# Reshaping a nanobody against a GWxTD protein

The target is a GWxTD domain-containing protein from a marine sediment metagenome.

Target sequence: MLWAIEKAKFGQTFISYGSKYLDFDIRFDRERKEIEISIPVSSLSFRAEDGLLKADFEFKFFINEKGGLKRDEFTRLRSFAKPEDDVLQLEEIIFNFPYDLKPGKYYFDVLLIGKDGIGKARKIFEIKV

Starting nanobody, numbered sequentially along the chain: QVQLVESGGGLVQAGGSLKVSCAASGRTISKYTMAWFRQAPGKEREFVSGINSRGDTYYADSVKGRFTISRDNTKNTVSLQMDSLKPEDTAVYYCAAGLAGNVGVLRPKFLPYWGQGTQVTVSS

The two are predicted to dock like this:
Amino acid sequence: MLWAIEKAKFGQTFISYGSKYLDFDIRFDRERKEIEISIPVSSLSFRAEDGLLKADFEFKFFINEKGGLKRDEFTRLRSFAKPEDDVLQLEEIIFNFPYDLKPGKYYFDVLLIGKDGIGKARKIFEIKV
Amino acid sequence: QVQLVESGGGLVQAGGSLKVSCAASGRTISKYTMAWFRQAPGKEREFVSGINSRGDTYYADSVKGRFTISRDNTKNTVSLQMDSLKPEDTAVYYCAAGLAGNVGVLRPKFLPYWGQGTQVTVSS
Repeated sequence: MLWAIEKAKFGQTFISYGSKYLDFDIRFDRERKEIEISIPVSSLSFRAEDGLLKADFEFKFFINEKGGLKRDEFTRLRSFAKPEDDVLQLEEIIFNFPYDLKPGKYYFDVLLIGKDGIGKARKIFEIKV
Repeated sequence: QVQLVESGGGLVQAGGSLKVSCAASGRTISKYTMAWFRQAPGKEREFVSGINSRGDTYYADSVKGRFTISRDNTKNTVSLQMDSLKPEDTAVYYCAAGLAGNVGVLRPKFLPYWGQGTQVTVSS
């Protein structure tokens, strides 16, 4: 069972762990049944390969129902690759992850790991679904 | 594409000062991390200094306190002021650029654009 007391301290605020340069935000799309992660382009380092700017990510999700027993844990991989001109037009990169939840309050504890030394960040969000 | 051209190298006496500059063309560098590397004969290229798009600056331990990096986005340039120069600072100095928000990952794969270099020679 995940530590609900530690997460209750973060009711209206987000806590970040890891590199202060890598950052992200989260929301839950109830109609699409998706977790949406947004990553500021300014917090990323891109490698140049095959005419594209590339970055690779590992997302670790730890999701716990506030005041309930639901717990879930999973890992997802995502890759970004775009021409430099396209990247220069972006302010953020958005990734979506299919995921369904019944109405309620949840703690989303997310560890974002950028590959090739881009960095990592861990944040805990309180999400009302 | 970003093209980078260094200038300002030359011969200087130990204890002297020199400023090298990097002019960028093709694109505005305001979103780029800019960095200086150097390579002495028979040695591997080493990081000297960097400045990201947010203005954060970084220095190798061997030059900290003596070198100052700056950028001028209106002139599309980055400069390295080198004070208290030593013979061991003798090297070809290279300007490099990439989209790298975290200066701590300043490896060649994150800095695809490089200049041809400018020679700095520090005599005793």

All structures and binding changes here are computed predictions, not measurements.

## The binder's loops and the target's Y21 and F46

The first mutant, K31->V + R54->F + N102->S, is predicted to be a far poorer binder than the start. Originally, K31 in CDR1 hydrogen-bonds to the backbone of target L88, while R54 in CDR2 and N102 in CDR3 rest against target Y21. The mutant docks differently, with V31 against target L52 and P83, S102 beside target F95 and N96, and F54 lacking a lasting partner.

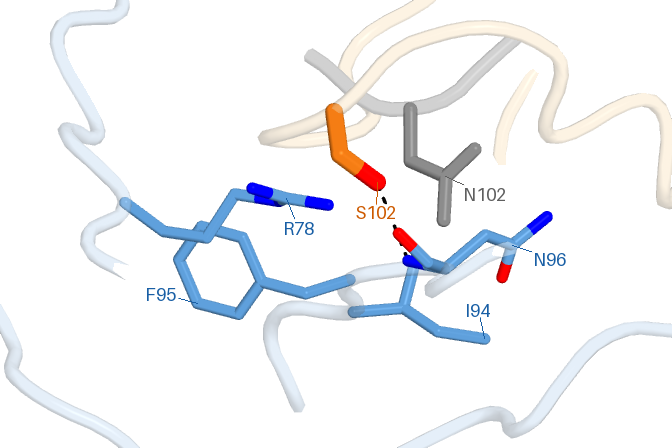
N102->S near target F95 and N96, with the old binder overlaid on the new pose (old side chain gray, new one orange, target residues blue). Dashes in these pictures mark polar contacts in a single prediction; some don't hold up in repeat predictions, and the text doesn't count them.

What N102->V + F110->K produces is much weaker predicted binding, with no reliable docking. In the start, the binder's F110 lies across target S45, F46, R47 and D116. Lysine would replace that broad ring with a positive charge near target R47, while valine removes the polar amide at 102. Either could be costly.

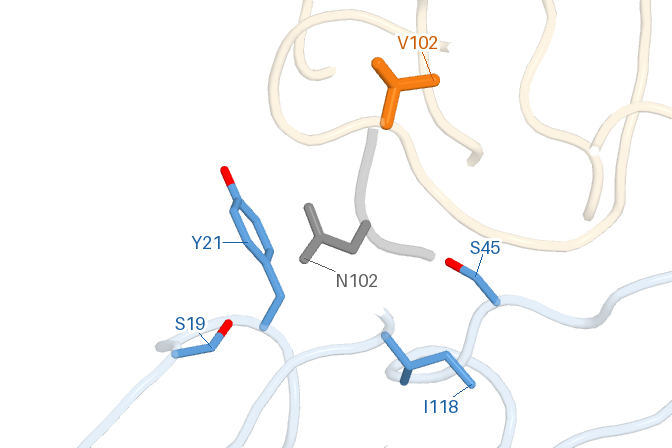
N102->V overlaid on the earlier pose, near target Y21, S45 and I118.

Taken together, Y58->F + L99->F + Y113->F appear to strongly disfavor binding in the model. Both tyrosines lose their hydroxyls, and with them the hydrogen bonds from Y58 to target Y21 and from Y113 to target E84. The bulkier F99 still reaches target L53 and L88, but the pose shifts.

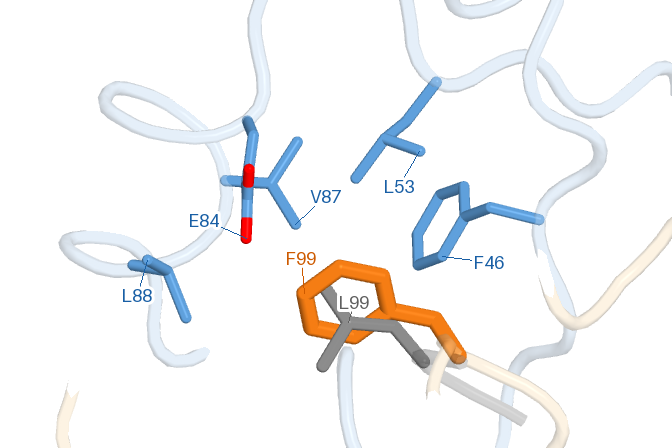
L99->F among target F46, L53, E84 and L88.

## CDR3 along target residues 42 to 48

The predicted verdict on R54->V + G101->N + V105->P is improved binding, making this the best design so far. V54 still leans on target Y21, N101 keeps glycine's backbone hydrogen bonds to target L44 and S45, and P105 has no stable contact where valine grazed target G117. The gain may be indirect, since neighboring N102 now bonds to the backbone of target S43 and touches target I118.

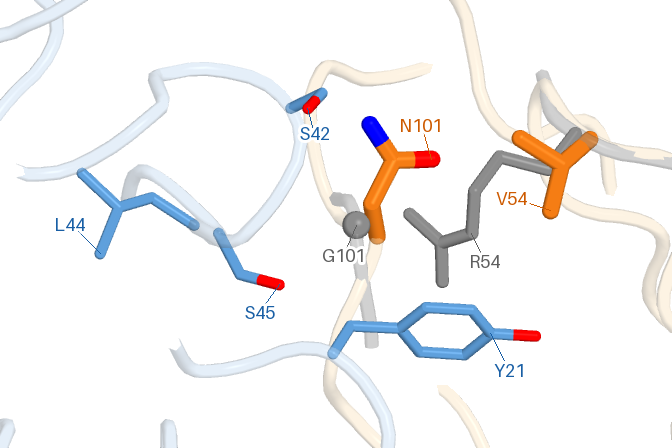
G101->N and R54->V with target Y21, S42, L44 and S45.

Against that new design, R27->N + K31->Y + K109->V is expected to bind less well. Gone are R27's salt bridges to target E84 and D85, K109's to target D116, and K31's hydrogen bond to target L88. V109 preserves the backbone pairing with target A48, so lost charge complementarity is a plausible cause.

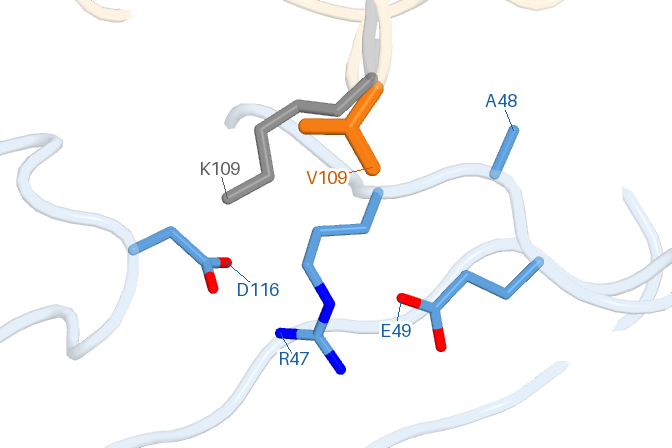
K109->V beside target R47, A48 and D116.

R27->Q + A100->L + N102->S gives much weaker modelled binding, and the binder cannot be placed with confidence. Besides removing R27's charge, it shortens N102, which hydrogen-bonds to target S43, S45 and I118. Leucine may also crowd a spot where alanine only brushes target L44 and S45.

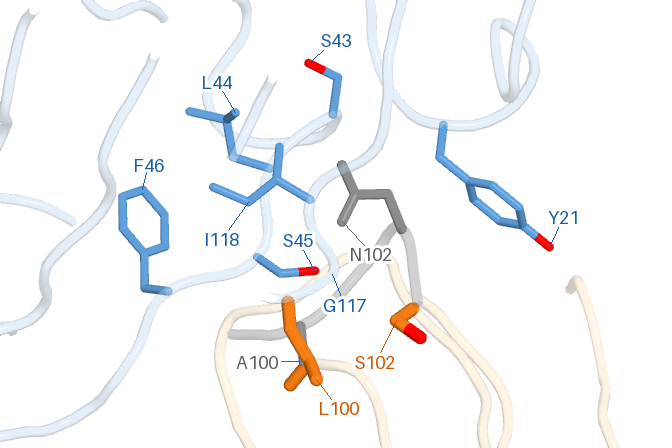
N102->S and A100->L near target Y21, S43, L44, S45 and I118.

As a pair, Y58->I + A100->G appear to favor binding in the prediction, and both are carried forward. I58 rests on target Y17, where tyrosine had come to only skim target Y21. Glycine touches the target lightly but may let CDR3 settle differently: N101 gains a backbone bond with target S42 and N102 one to target G18, while L99 trades its backbone bond with target F46 for contact with target V87.

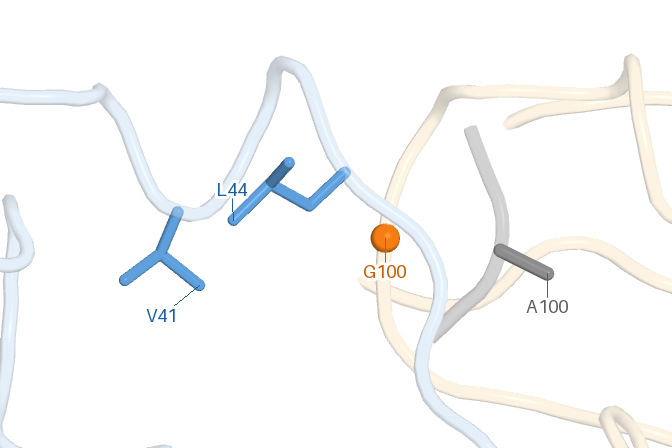
A100->G near target V41 and L44, with the old binder overlaid on the new pose.

## CDR2, CDR3 and target residues 116 to 118

For V54->R + I58->R + P105->V, the computed verdict is worsened binding. Proline, by now nestled against target S45, G117 and I118, gives way to a valine that meets only G117. R58 loses the contact with target Y17, and R54 merely grazes target K20 and Y21, so the added charges find no salt bridge.

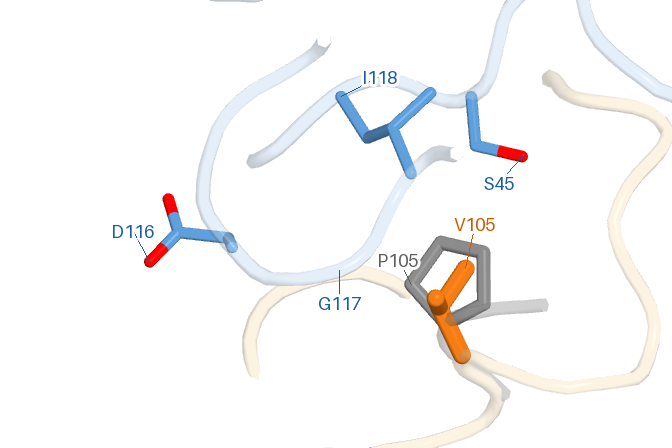
P105->V beside target S45, G117 and I118.

V54->R + G100->A is predicted to leave a poorer binder than the best design so far. R54 reaches target Y21, which valine no longer holds, and L99 regains its bond to target F46. However, I58 leaves target Y17, and N101 and N102 lose backbone pairing with target S42 and L44, which may outweigh those gains.

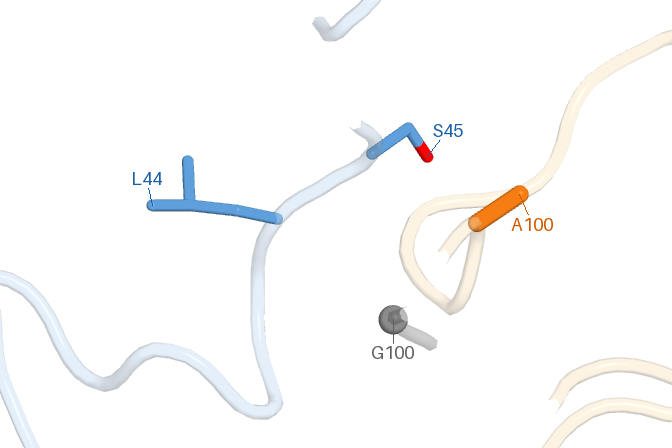
G100->A near target L44 and S45, with the old binder overlaid on the new pose.

What L106->I + K109->R + Y113->V yields is far weaker predicted binding. Position 106 has no lasting contact either way. R109 keeps the salt bridge to target D116 but brings its charge close to target R47, and V113 gives up tyrosine's hydrogen bond and packing with target E84. Both repulsion and the lost anchor could contribute.

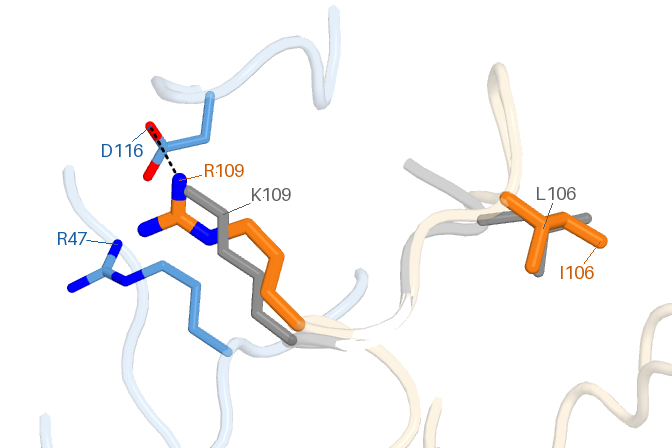
K109->R and L106->I with target R47 and D116.

In combination, I58->R + G100->A + P105->V appear to favor binding in the model, and this becomes the best design so far. A100 sits against target S45 and V105 against target I118, while R58 lets go of target Y17. L99 recovers its backbone bond with target F46, and Y32 its packing against target E84.

Each of these swaps has already appeared in a losing mutant, always alongside V54->R. That suggests arginine at 54 is a liability, perhaps because it lies near target K20, although no mutant tests it alone.

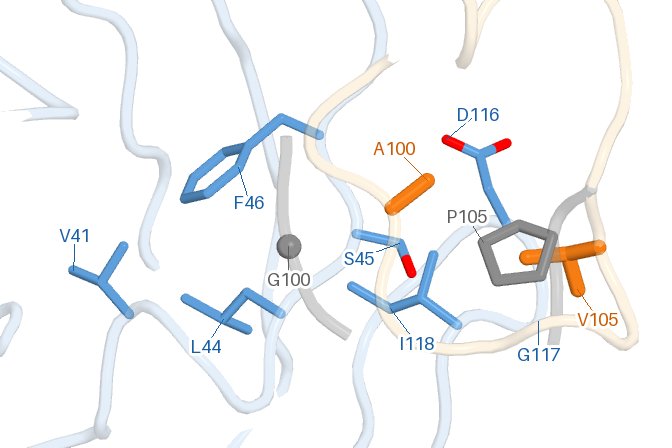
P105->V and G100->A with target L44, S45, G117 and I118.

## Aromatic and aliphatic contacts around target E84 and F46

The predicted verdict on Y32->F + A100->G + V103->L is sharply worsened binding. F32 cannot hydrogen-bond to target E84 and hardly reaches it. L103 gains packing against target Y21, but CDR3 loses backbone bonds to target L44 and F46. Since glycine at 100 was part of an earlier improvement, the missing hydroxyl is a likelier suspect, though glycine's effect may depend on its neighbors.

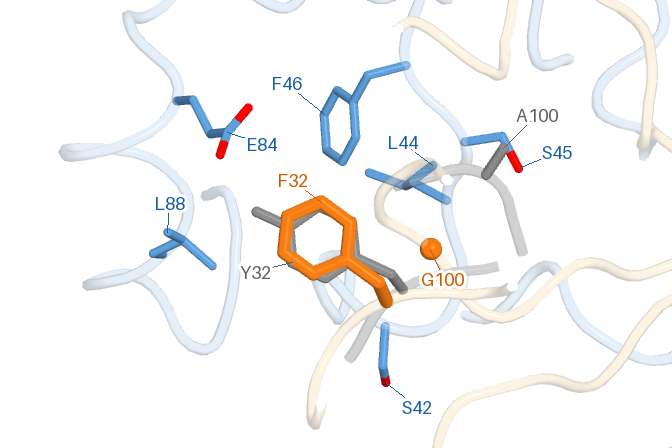
A100->G and Y32->F with target S42, L44, S45 and E84.

L99->V + F110->V is expected to make a much poorer binder. V99 keeps its backbone bond to target F46 and still meets target L53, but falls short of target L88. V110 touches only target F46, where the ring also covered S45, R47 and I118. Both positions remain hydrophobic, so size and reach seem to matter too.

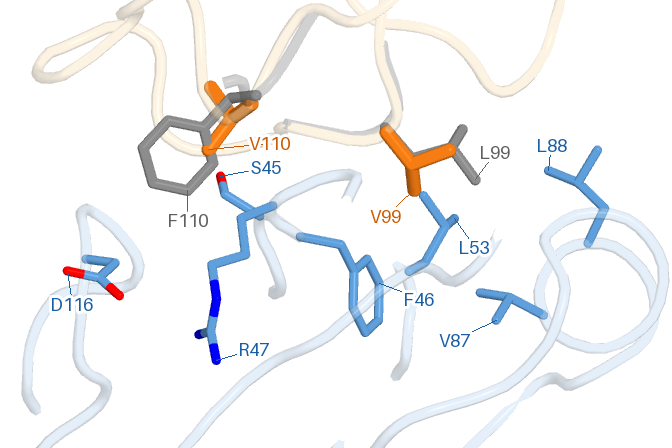
L99->V and F110->V among target S45, F46, R47, L53 and L88.

## Polar contacts at target K20, E84 and D116

R27->Y + D56->I + N101->T produces far weaker computed binding and no dependable pose. It removes the salt bridges from R27 to target E84 and D85 and from D56 to target K20. It also puts a branched threonine where the binder's backbone pairs with target L44. Their separate costs are unknown.

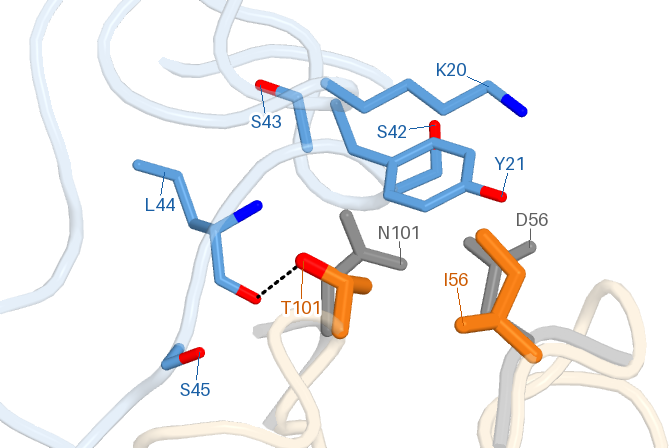
N101->T and D56->I near target K20, S42, S43 and L44.

Together, K31->I + Y32->N + Y113->T appear to heavily disfavor binding, and the model finds no convincing placement. Both tyrosines had pressed against target E84 and hydrogen-bonded to it. Asparagine and threonine are polar but probably too short to stand in, and isoleucine's side chain cannot replace K31's bond to the backbone of target L88.

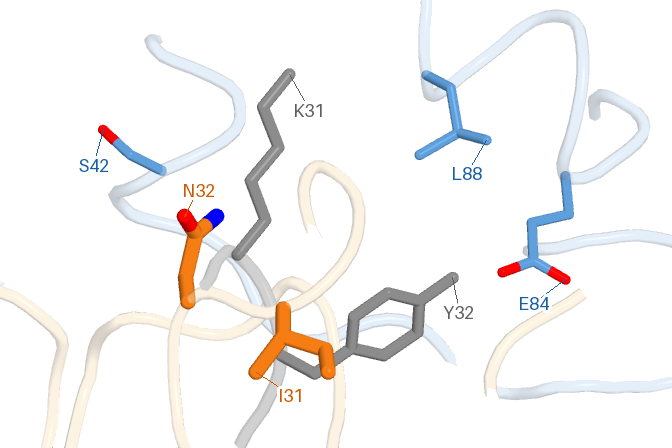
Y32->N and K31->I near target S42, E84 and L88.

For Y32->F + R107->T + F110->K, the predicted verdict is greatly worsened binding, again with an uncertain pose. The swaps remove the hydroxyl serving target E84, the arginine bonded to the backbone of target D116, and the ring lying over target F46 and R47. This fits the earlier losses involving positions 32 and 110, but says little about 107 alone.

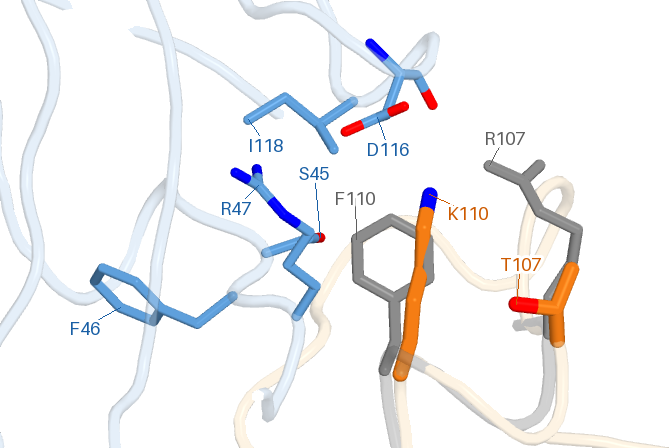
F110->K and R107->T overlaid on the earlier pose, near target F46, R47 and D116.

## What this target wants

The best design overall comes from the I58->R + G100->A + P105->V mutant. Positions 100 and 105 are back to their starting residues, so the net change is R54->V + Y58->R + G101->N. It is predicted to bind far better than the start, with a confidently modelled interface.

Final sequence: QVQLVESGGGLVQAGGSLKVSCAASGRTISKYTMAWFRQAPGKEREFVSGINSVGDTRYADSVKGRFTISRDNTKNTVSLQMDSLKPEDTAVYYCAAGLANNVGVLRPKFLPYWGQGTQVTVSS

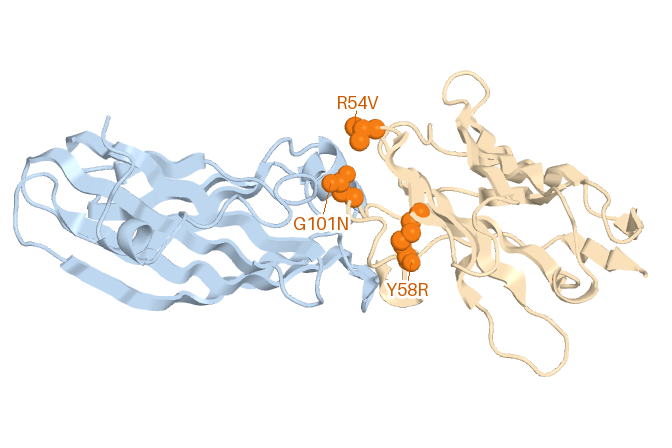
The final complex, with the target pale blue, the binder pale orange and side chains that differ from the start as orange spheres.

The predictions favor a CDR3 whose backbone pairs with target L44, F46 and A48 through binder positions 101, 99 and 109. Around that pairing, they favor leucine at 99 to reach target L53 and L88, a small residue at 100, asparagines at 101 and 102, and a broad phenylalanine ring at 110.

They also favor matching the target's charges: R27 for target E84 and D85, K109 for target D116, and D56 for target K20, with tyrosines at 32 and 113 offering hydroxyls to target E84. Valine looks preferable to arginine at 54, while the contacts show no direct benefit from R58.

Swaps to avoid are those that strip these hydroxyls or charges, resize L99, or replace N102 or F110. Because every mutant combines several swaps, each of these preferences remains an inference.